Fitting a minibinder to a DUF4304 protein

How does a small helical protein grip a surface made largely of loops, where aromatic rings, acidic groups and exposed backbone lie side by side? That is the problem posed by this site on a DUF4304 domain-containing protein from unclassified Candidatus Saccharibacteria.

The target sequence is: MQSYEEVAREVDGIVDSMGEHIDGNIKKIVIALRMAGFPTSSSCEGHTNWGLPYPWVEVYALEQEGVAWKKTNNLERKKMQSFIEDFNKSHKANHHLLLQNIGIFGAFRLQNVTWDQNAEADLDKLLDYQKEMDSFAEFIFQKLEANN

Our 88-residue starting binder is: SLEELLEEFKSSYKPSDNEKLNKLYEEAVKKMKEIIKLVKEYEKTGDEEIREEAFKLMKEAHDLFSDSFQKEVIVAAVKFMVKADDKL

This is the structural model for those sequences.
């Protein structure tokens, strides 16, 4: 398992197709997920005036072929669902976290709202969603430390 | 249908002052049209090479879908991709 400092450095080097670095208010959960072994591909902190009004992290296994890719991503999704279920037993959970199918060989997004809900752009809700992402990241860090 | 979801994607897009976004949109539409063609051929033939080509094109289209698009555009893209994946 890579250290927090190693993973944080790698995450700081990631840029999207528009040349932008990972957003500050989603960075902690991206680090936590990568330390837990999840292959994160892209992410967003959410915005009230463009894009989606909630944070999300996309997960899919890279460099796979066809059916094997789908099976690998389905295993990753089941693993993350187990982390979410455990987190939801804590008093820190607001029970918004879900895994959204994105139609790419079983790949999914960790997010707070499904795509078929008409999420309203609301800054207070966006901040609450970002706080839940941070709480989930802290839960993951604690779980990883306990297993060491 | 995939055609209806493509038209939803196109009708929801508003041209941007950022020309890079407009180019990503235009290329995504081209990929989505080709995906429809390959999905229909797979449905007729069951040809695994066609299925794999469709998967490759879906990954390319996904890489073109910008998180800077309008919300309605992003949602339409995901609807299209989920539907195409279900058929493969």
């Amino acid at each position: 398992m890579q250290s927090y400092e190693e993973v944080a450095r790698e995450v700081d080097g990631i840029v999207d197709s528009m040349g932008e670095h990972i957003d500050g208010n989603i960075k902690k959960i991206v680090i936590a997920l990568r330390m837990a072994g999840f292959p994160t591909s892209s992410s967003c902190e959410g915005h009230t005036n463009w894009g989606l009004p909630y944070p999300w992290v996309e997960v899919y296994a890279l460099e796979q072929e066809g059916v094997a890719w789908k099976k690998t991503n389905n295993l990753e999704r089941k693993k993350m669902q187990s982390f979410i279920e455990d987190f939801n037993k804590s008093h820190k959970a607001n029970h918004h976290l879900l895994l959204q199918n994105i139609g790419i060989f079983g790949a999914f997004r960790l997010q707070n709202v499904t795509w078929d809900q008409n999420a309203e752009a609301d800054l207070d809700k966006l901040l609450d969603y970002q706080k839940e992402m941070d709480s989930f990241a802290e839960f993951i860090f604690q779980k990883l430390e306990a297993n060491n | 249908s995939l055609e209806e979801l493509l038209e939803e994607f196109k009708s929801s897009y508003k041209p941007s002052d950022n020309e890079k976004l407009n180019k990503l949109y235009e290329e995504a539409v081209k990929k989505m049209k080709e995906i429809i063609k390959l999905v229909k051929e797979y449905e007729k033939t069951g040809d695994e090479e066609i299925r794999e080509e469709a998967f490759k094109l879906m990954k390319e289209a996904h890489d073109l879908f910008s998180d800077s698009f309008q919300k309605e555009v992003i949602v339409a893209a995901v609807k299209f991709m989920v539907k195409a994946d279900d058929k493969l």

All structures and outcomes here are predictions, with no measured affinity behind them. Each round makes swaps in the working design, the best binder so far, and is compared with it. Swaps come in groups, so they share credit or blame.

We begin with D67R and K71L. The binder's loop residue D67 lies against target W56, near the like-charged D16, while K71 on helix 4 touches target P53 and hydrogen-bonds to N118 and the A119 backbone. Predicted affinity falls. Arginine gains a salt bridge to target D16, but leucine only touches L52, and binder F69 loses its backbone bond to target G51. The lost hydrogen bonds may outweigh the new charge pair.

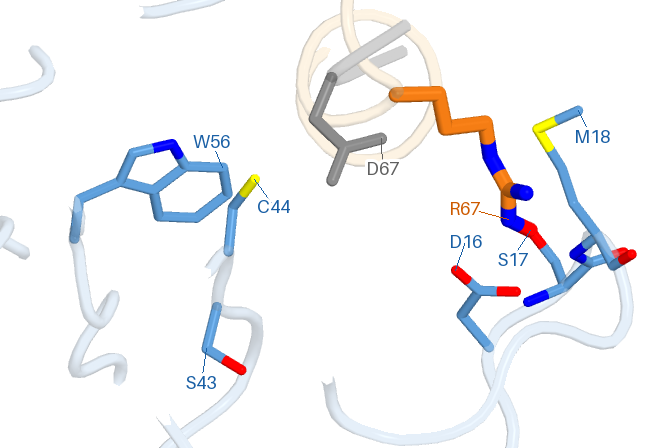
D67R near target D16, S17 and W56, with the old side chain gray, the new one orange and target residues blue. Each close-up shows one of several predicted models, with close polar atoms joined by dashes; the text follows the consensus of the predictions, so the two can differ.

Round two combines A61V, at a helix 3 position without steady contact, and V75L, where valine rests on target W115. This is predicted to bind worse. Leucine adds target L52, but contacts with W56 and N101 disappear elsewhere, perhaps because extra bulk shifts the binder.

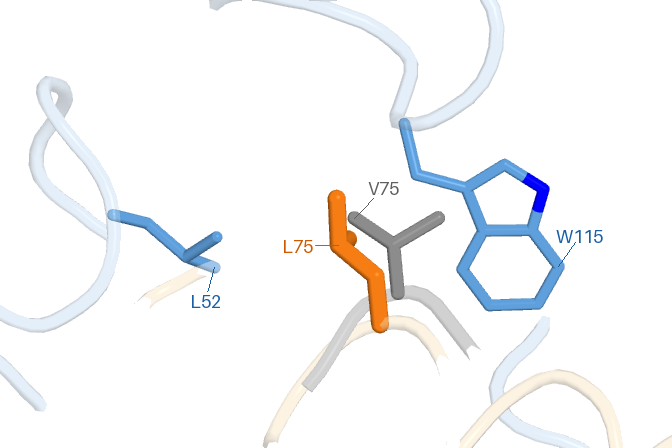
V75L beside target L52 and W115.

Next come F55L and D63A on helix 3. F55 covers target G66 and F105, while D63 has no steady partner. The pair is predicted to be neutral and is not kept. Leucine still reaches target F105, which may be enough here.

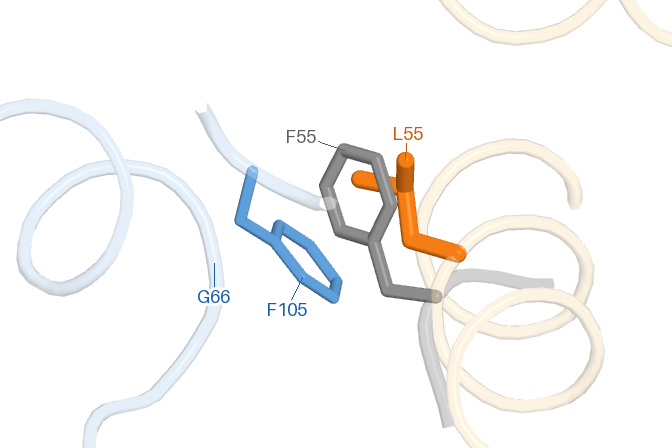
F55L with target G66 and F105.

Round four makes E52T and H62Q on the same helix. E52 grazes target G66, and H62 hydrogen-bonds to target E58 and leans on I104. By the model, this variant is less likely to bind. It has no reliable placement on the target, so contacts cannot tell us why.

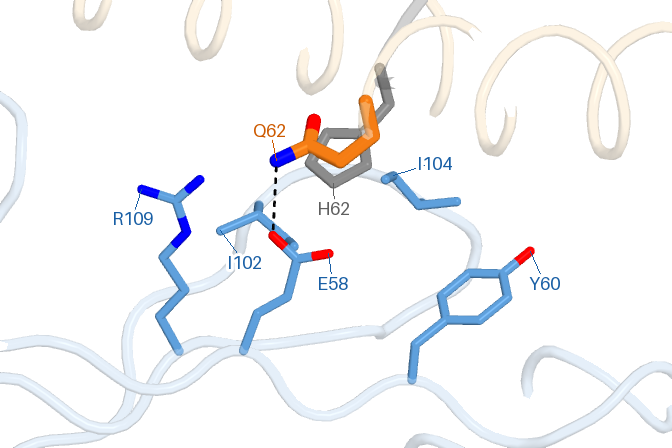
H62Q among target E58, Y60 and I104.

Now consider I35V, S68G and M81N. I35 has no steady contact, loop residue S68 brushes target W50, and M81 on helix 4 lies over target G103 and I104. Predicted affinity holds level, and the working design stands. Asparagine keeps methionine's partners, suggesting that position 81 need not be hydrophobic.

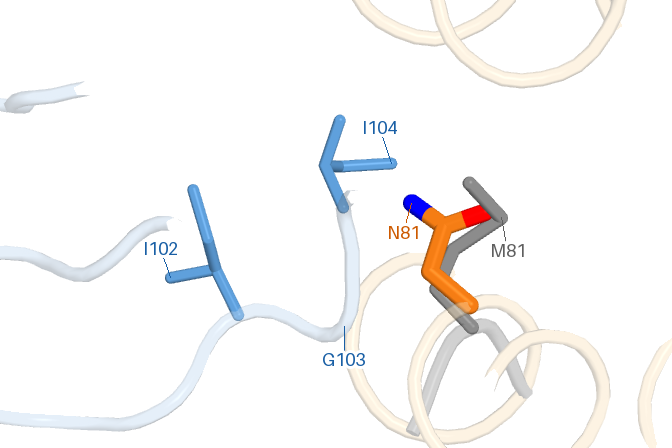
M81N by target I102, G103 and I104.

Round six brings K59R, K79R and M81P. The old residues touch, respectively, target Y60, W115 and the G103–I104 stretch. The set is predicted to be deleterious. The model finds no convincing docking. Proline disrupting helix 4 is a plausible cause, though the arginines cannot be cleared.

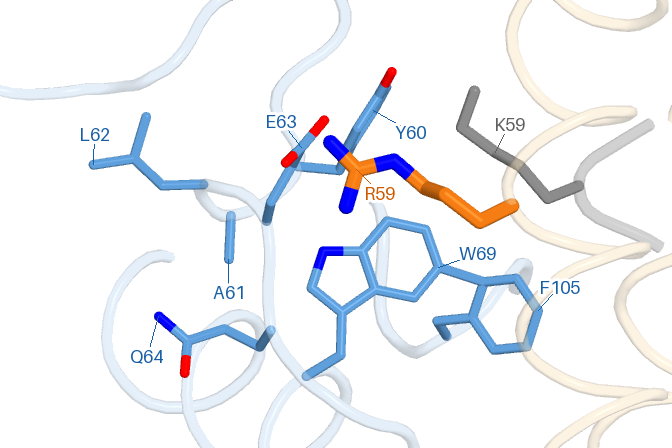
K59R near target Y60, W69 and F105.

We turn to M58L and F69I. M58 on helix 3 just reaches target G103 and I104, and F69 in the loop bonds backbone to backbone with target G51. The variant is predicted to bind more weakly. Isoleucine keeps that bond and adds target W50, but binder I74 loses G51, so branching may reshape the loop.

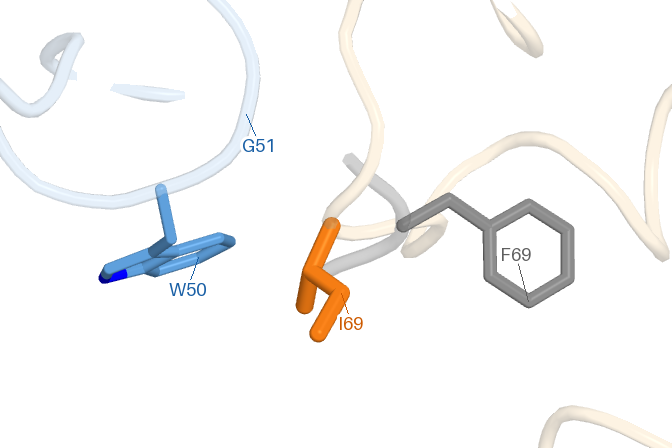
F69I alongside target W50 and G51.

Round eight makes S68F and F69Y, replacing the residues that skim target W50 and bond to G51. Predicted binding is about the same, and neither is retained. F68 finds no steady partner, while Y69 preserves the bond, as one might expect of a main-chain interaction.

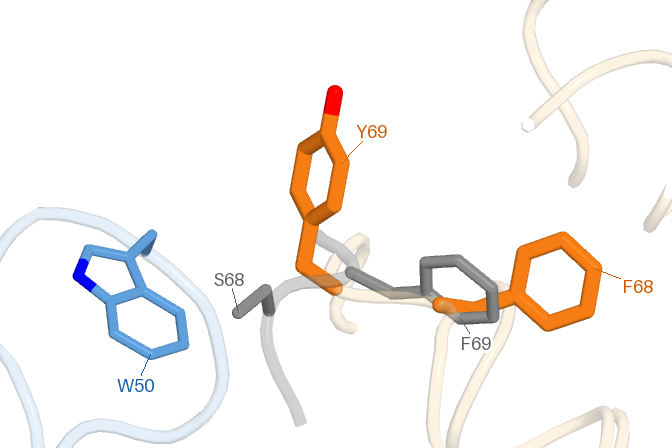
F69Y and S68F with target W50.

Then come R51G and D67N. R51 on helix 3 grazes target V67, and D67 still sits by target W56 and D16. The predicted effect is neutral, so we keep the working design. Glycine makes no steady contact, and asparagine holds W56 without the charge repulsion. Any benefit is apparently small or offset.

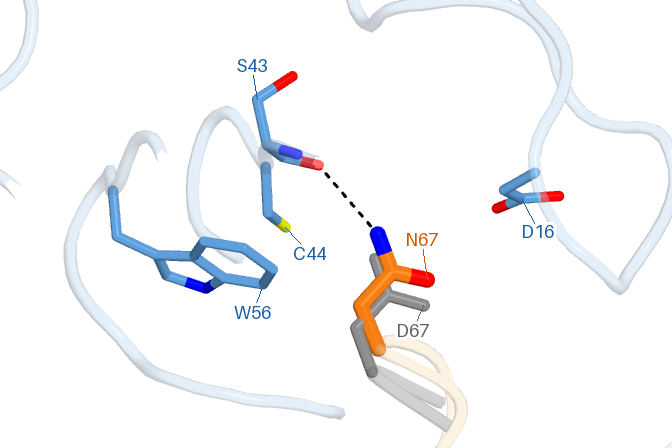
D67N near target D16, C44 and W56.

Round ten pairs H62N with S68K, changing the partner of target E58 and I104 and the serine that brushes W50. Predicted affinity rises, and both swaps enter the working design. Asparagine keeps both of histidine's partners, and lysine forms a salt bridge with target E20. That added charge pair is the likeliest reason.

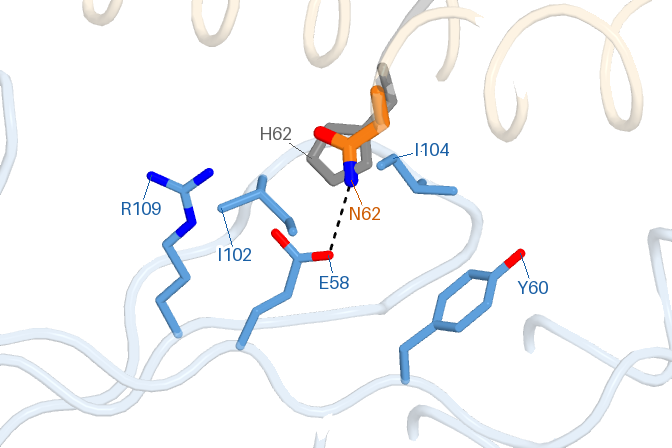
H62N facing target E58, Y60 and I104.

On this new background we make D67M and V82K. D67 now touches target C44 and W56, near the acidic D16 and D23, and V82 on helix 4 meets target N101 and I102. The result is predicted to bind worse. Methionine retains only C44, and lysine trades valine's partners for G103. Lost packing could explain it.

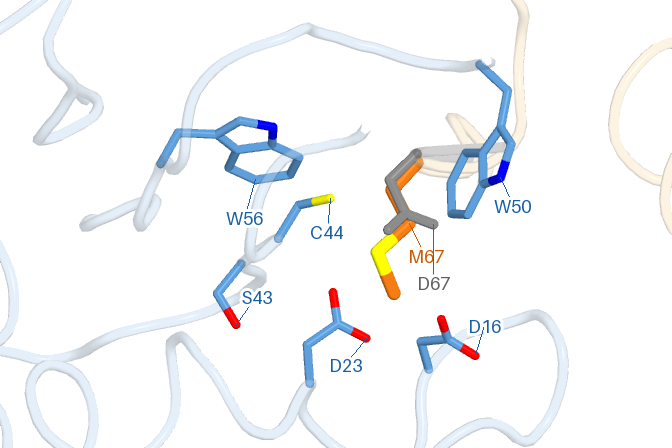
D67M among target D16, D23, C44 and W56.

Round twelve makes K68S and K71P. K68 pairs with target E20, and K71 bonds to the backbone of target A119. Predicted affinity falls sharply. Serine rests on target W50 and proline on G51, with both polar links gone. Those losses probably matter, and proline may also alter how helix 4 begins.

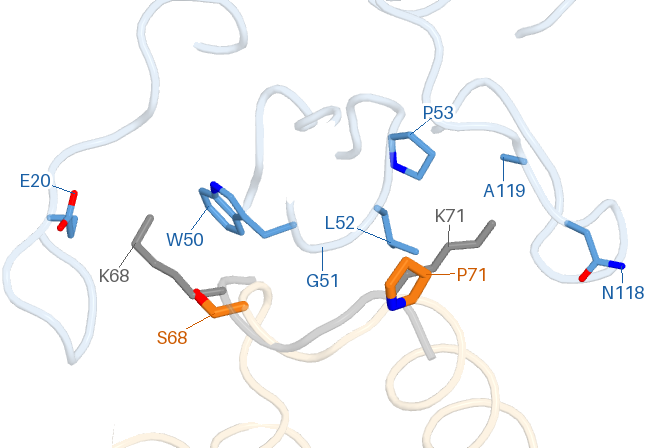
K71P and K68S with target E20, W50, G51 and A119.

Next are R51Y and D85N. R51 has only its light touch on target V67, while D85 on helix 4 contacts target G103 and bonds to the F105 backbone. These are predicted to be beneficial, and we carry both forward. Asparagine keeps that bond, and Y51, N85 and binder L88 all now press on target F105. Enclosing this ring likely helps.

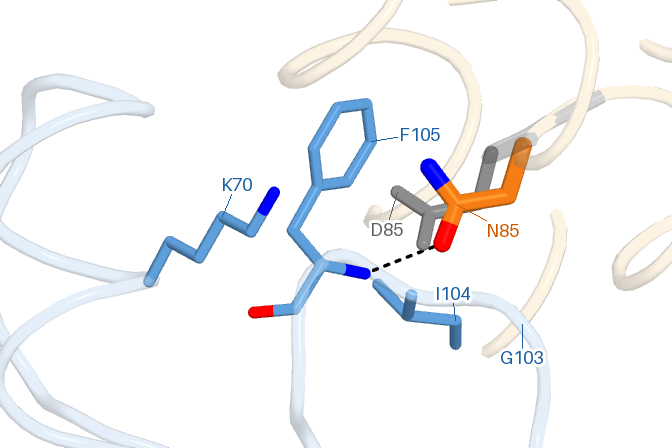
D85N near target K70, G103 and F105.

Round fourteen introduces E52R and Q70R. E52 lies against target E65, despite their like charges, and bonds to the G66 backbone. Loop residue Q70 skims target N49 through G51. The model rates this less likely to bind. R52 has no steady contact, and R70 hardly reaches G51. The backbone bond seems worth more than reversing the charge.

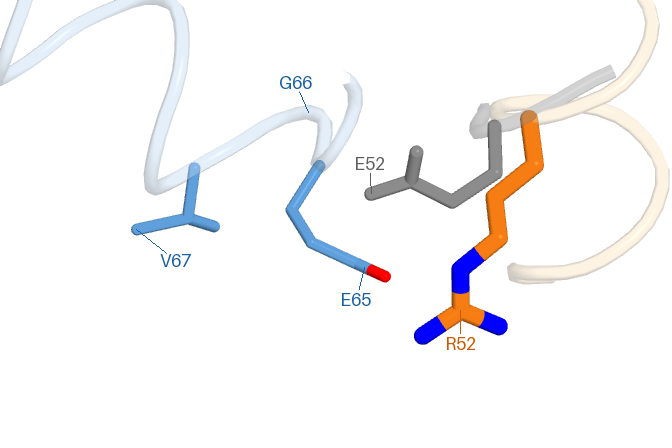
E52R by target E65, G66 and V67.

Now take F55Y and K68N. F55 nestles among target E65, G66, W69 and F105, and K68 touches target W50 while pairing with E20. The variant is predicted to bind much more weakly. Tyrosine loses E65 and G66, and asparagine reduces the salt bridge to a hydrogen bond. An awkward hydroxyl, the missing charge or both may be responsible.

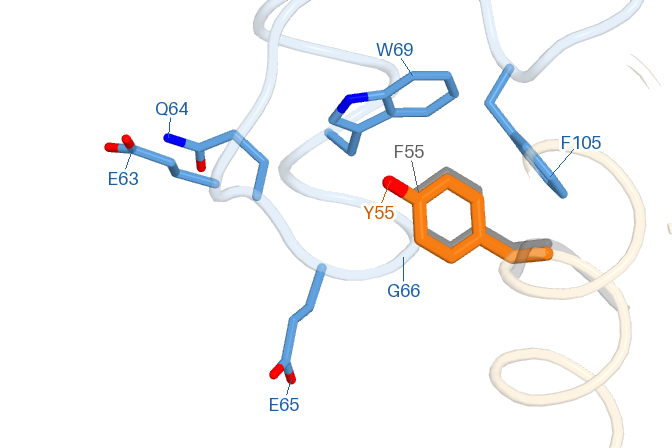
F55Y among target E65, G66, W69 and F105.

Round sixteen combines S66R, D67N and V78I. S66 at the end of helix 3 grazes target M18, D67 remains by target C44, W56, D16 and D23, and V78 on helix 4 rests on target W115. This is predicted to bind more tightly and becomes the working design. Arginine touches target S42 and forms a salt bridge with E58, asparagine moves to M18, and isoleucine keeps W115. Better charge matching probably helps, although D67N brought no predicted gain in its earlier pairing.

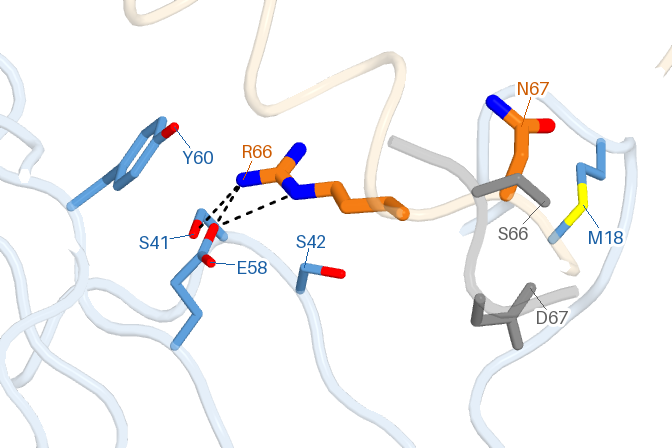
D67N and S66R near target M18, S42 and E58, with the old binder laid onto the new pose.

Round seventeen makes E52Q, K68H and N85I. E52 bonds to the backbone of target G66 and V67, K68 pairs with target E20, and N85 bonds to the backbone of target F105. Predicted affinity drops steeply. Histidine gains a hydrogen bond to target D16, but all the polar links just named vanish, which likely explains the fall.

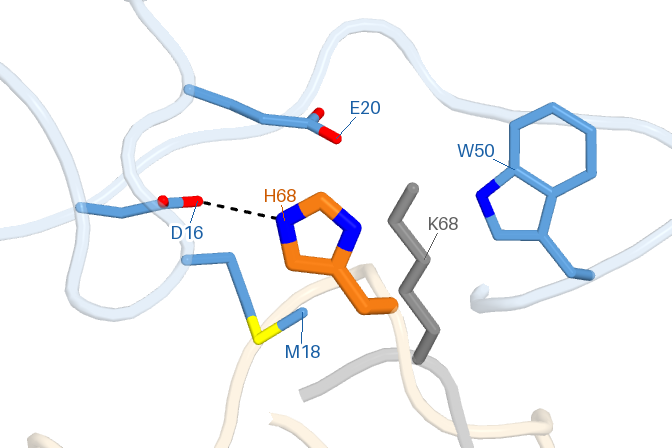
K68H with target D16, M18, E20 and W50.

The best design is therefore the one from round sixteen, carrying R51Y, H62N, S66R, D67N, S68K, V78I and D85N. It is predicted to bind far better than the start, with a confidently modelled interface.

Its sequence is: SLEELLEEFKSSYKPSDNEKLNKLYEEAVKKMKEIIKLVKEYEKTGDEEIYEEAFKLMKEANDLFRNKFQKEVIVAAIKFMVKANDKL

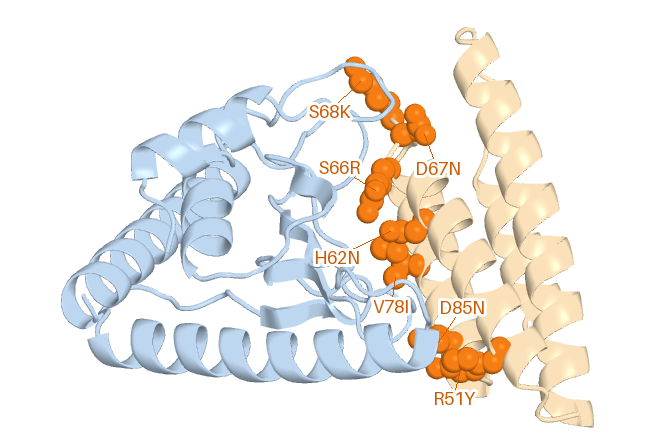
The final complex, with the target pale blue, the binder pale orange and side chains that differ from the start as orange spheres.

So what does this target want? The predictions favor positive side chains facing its acids: binder R66 for target E58 and K68 for target E20, with a neutral N67 between them. Every variant giving up K68 is predicted to bind far worse, though each carries other swaps too. They also favor aromatic Y51 and F55 around target F105, and compact hydrophobic residues on helix 4, with I74 at target L52, I78 at W115 and V82 at I102. Binder E52, N62, K71 and N85 supply hydrogen bonds, mostly to the target's backbone, as does the main chain at position 69.

The predictions argue against prolines in helix 4, against trading those hydrogen bonds for hydrophobic contact, and against adding positive charge at the cost of an existing fit.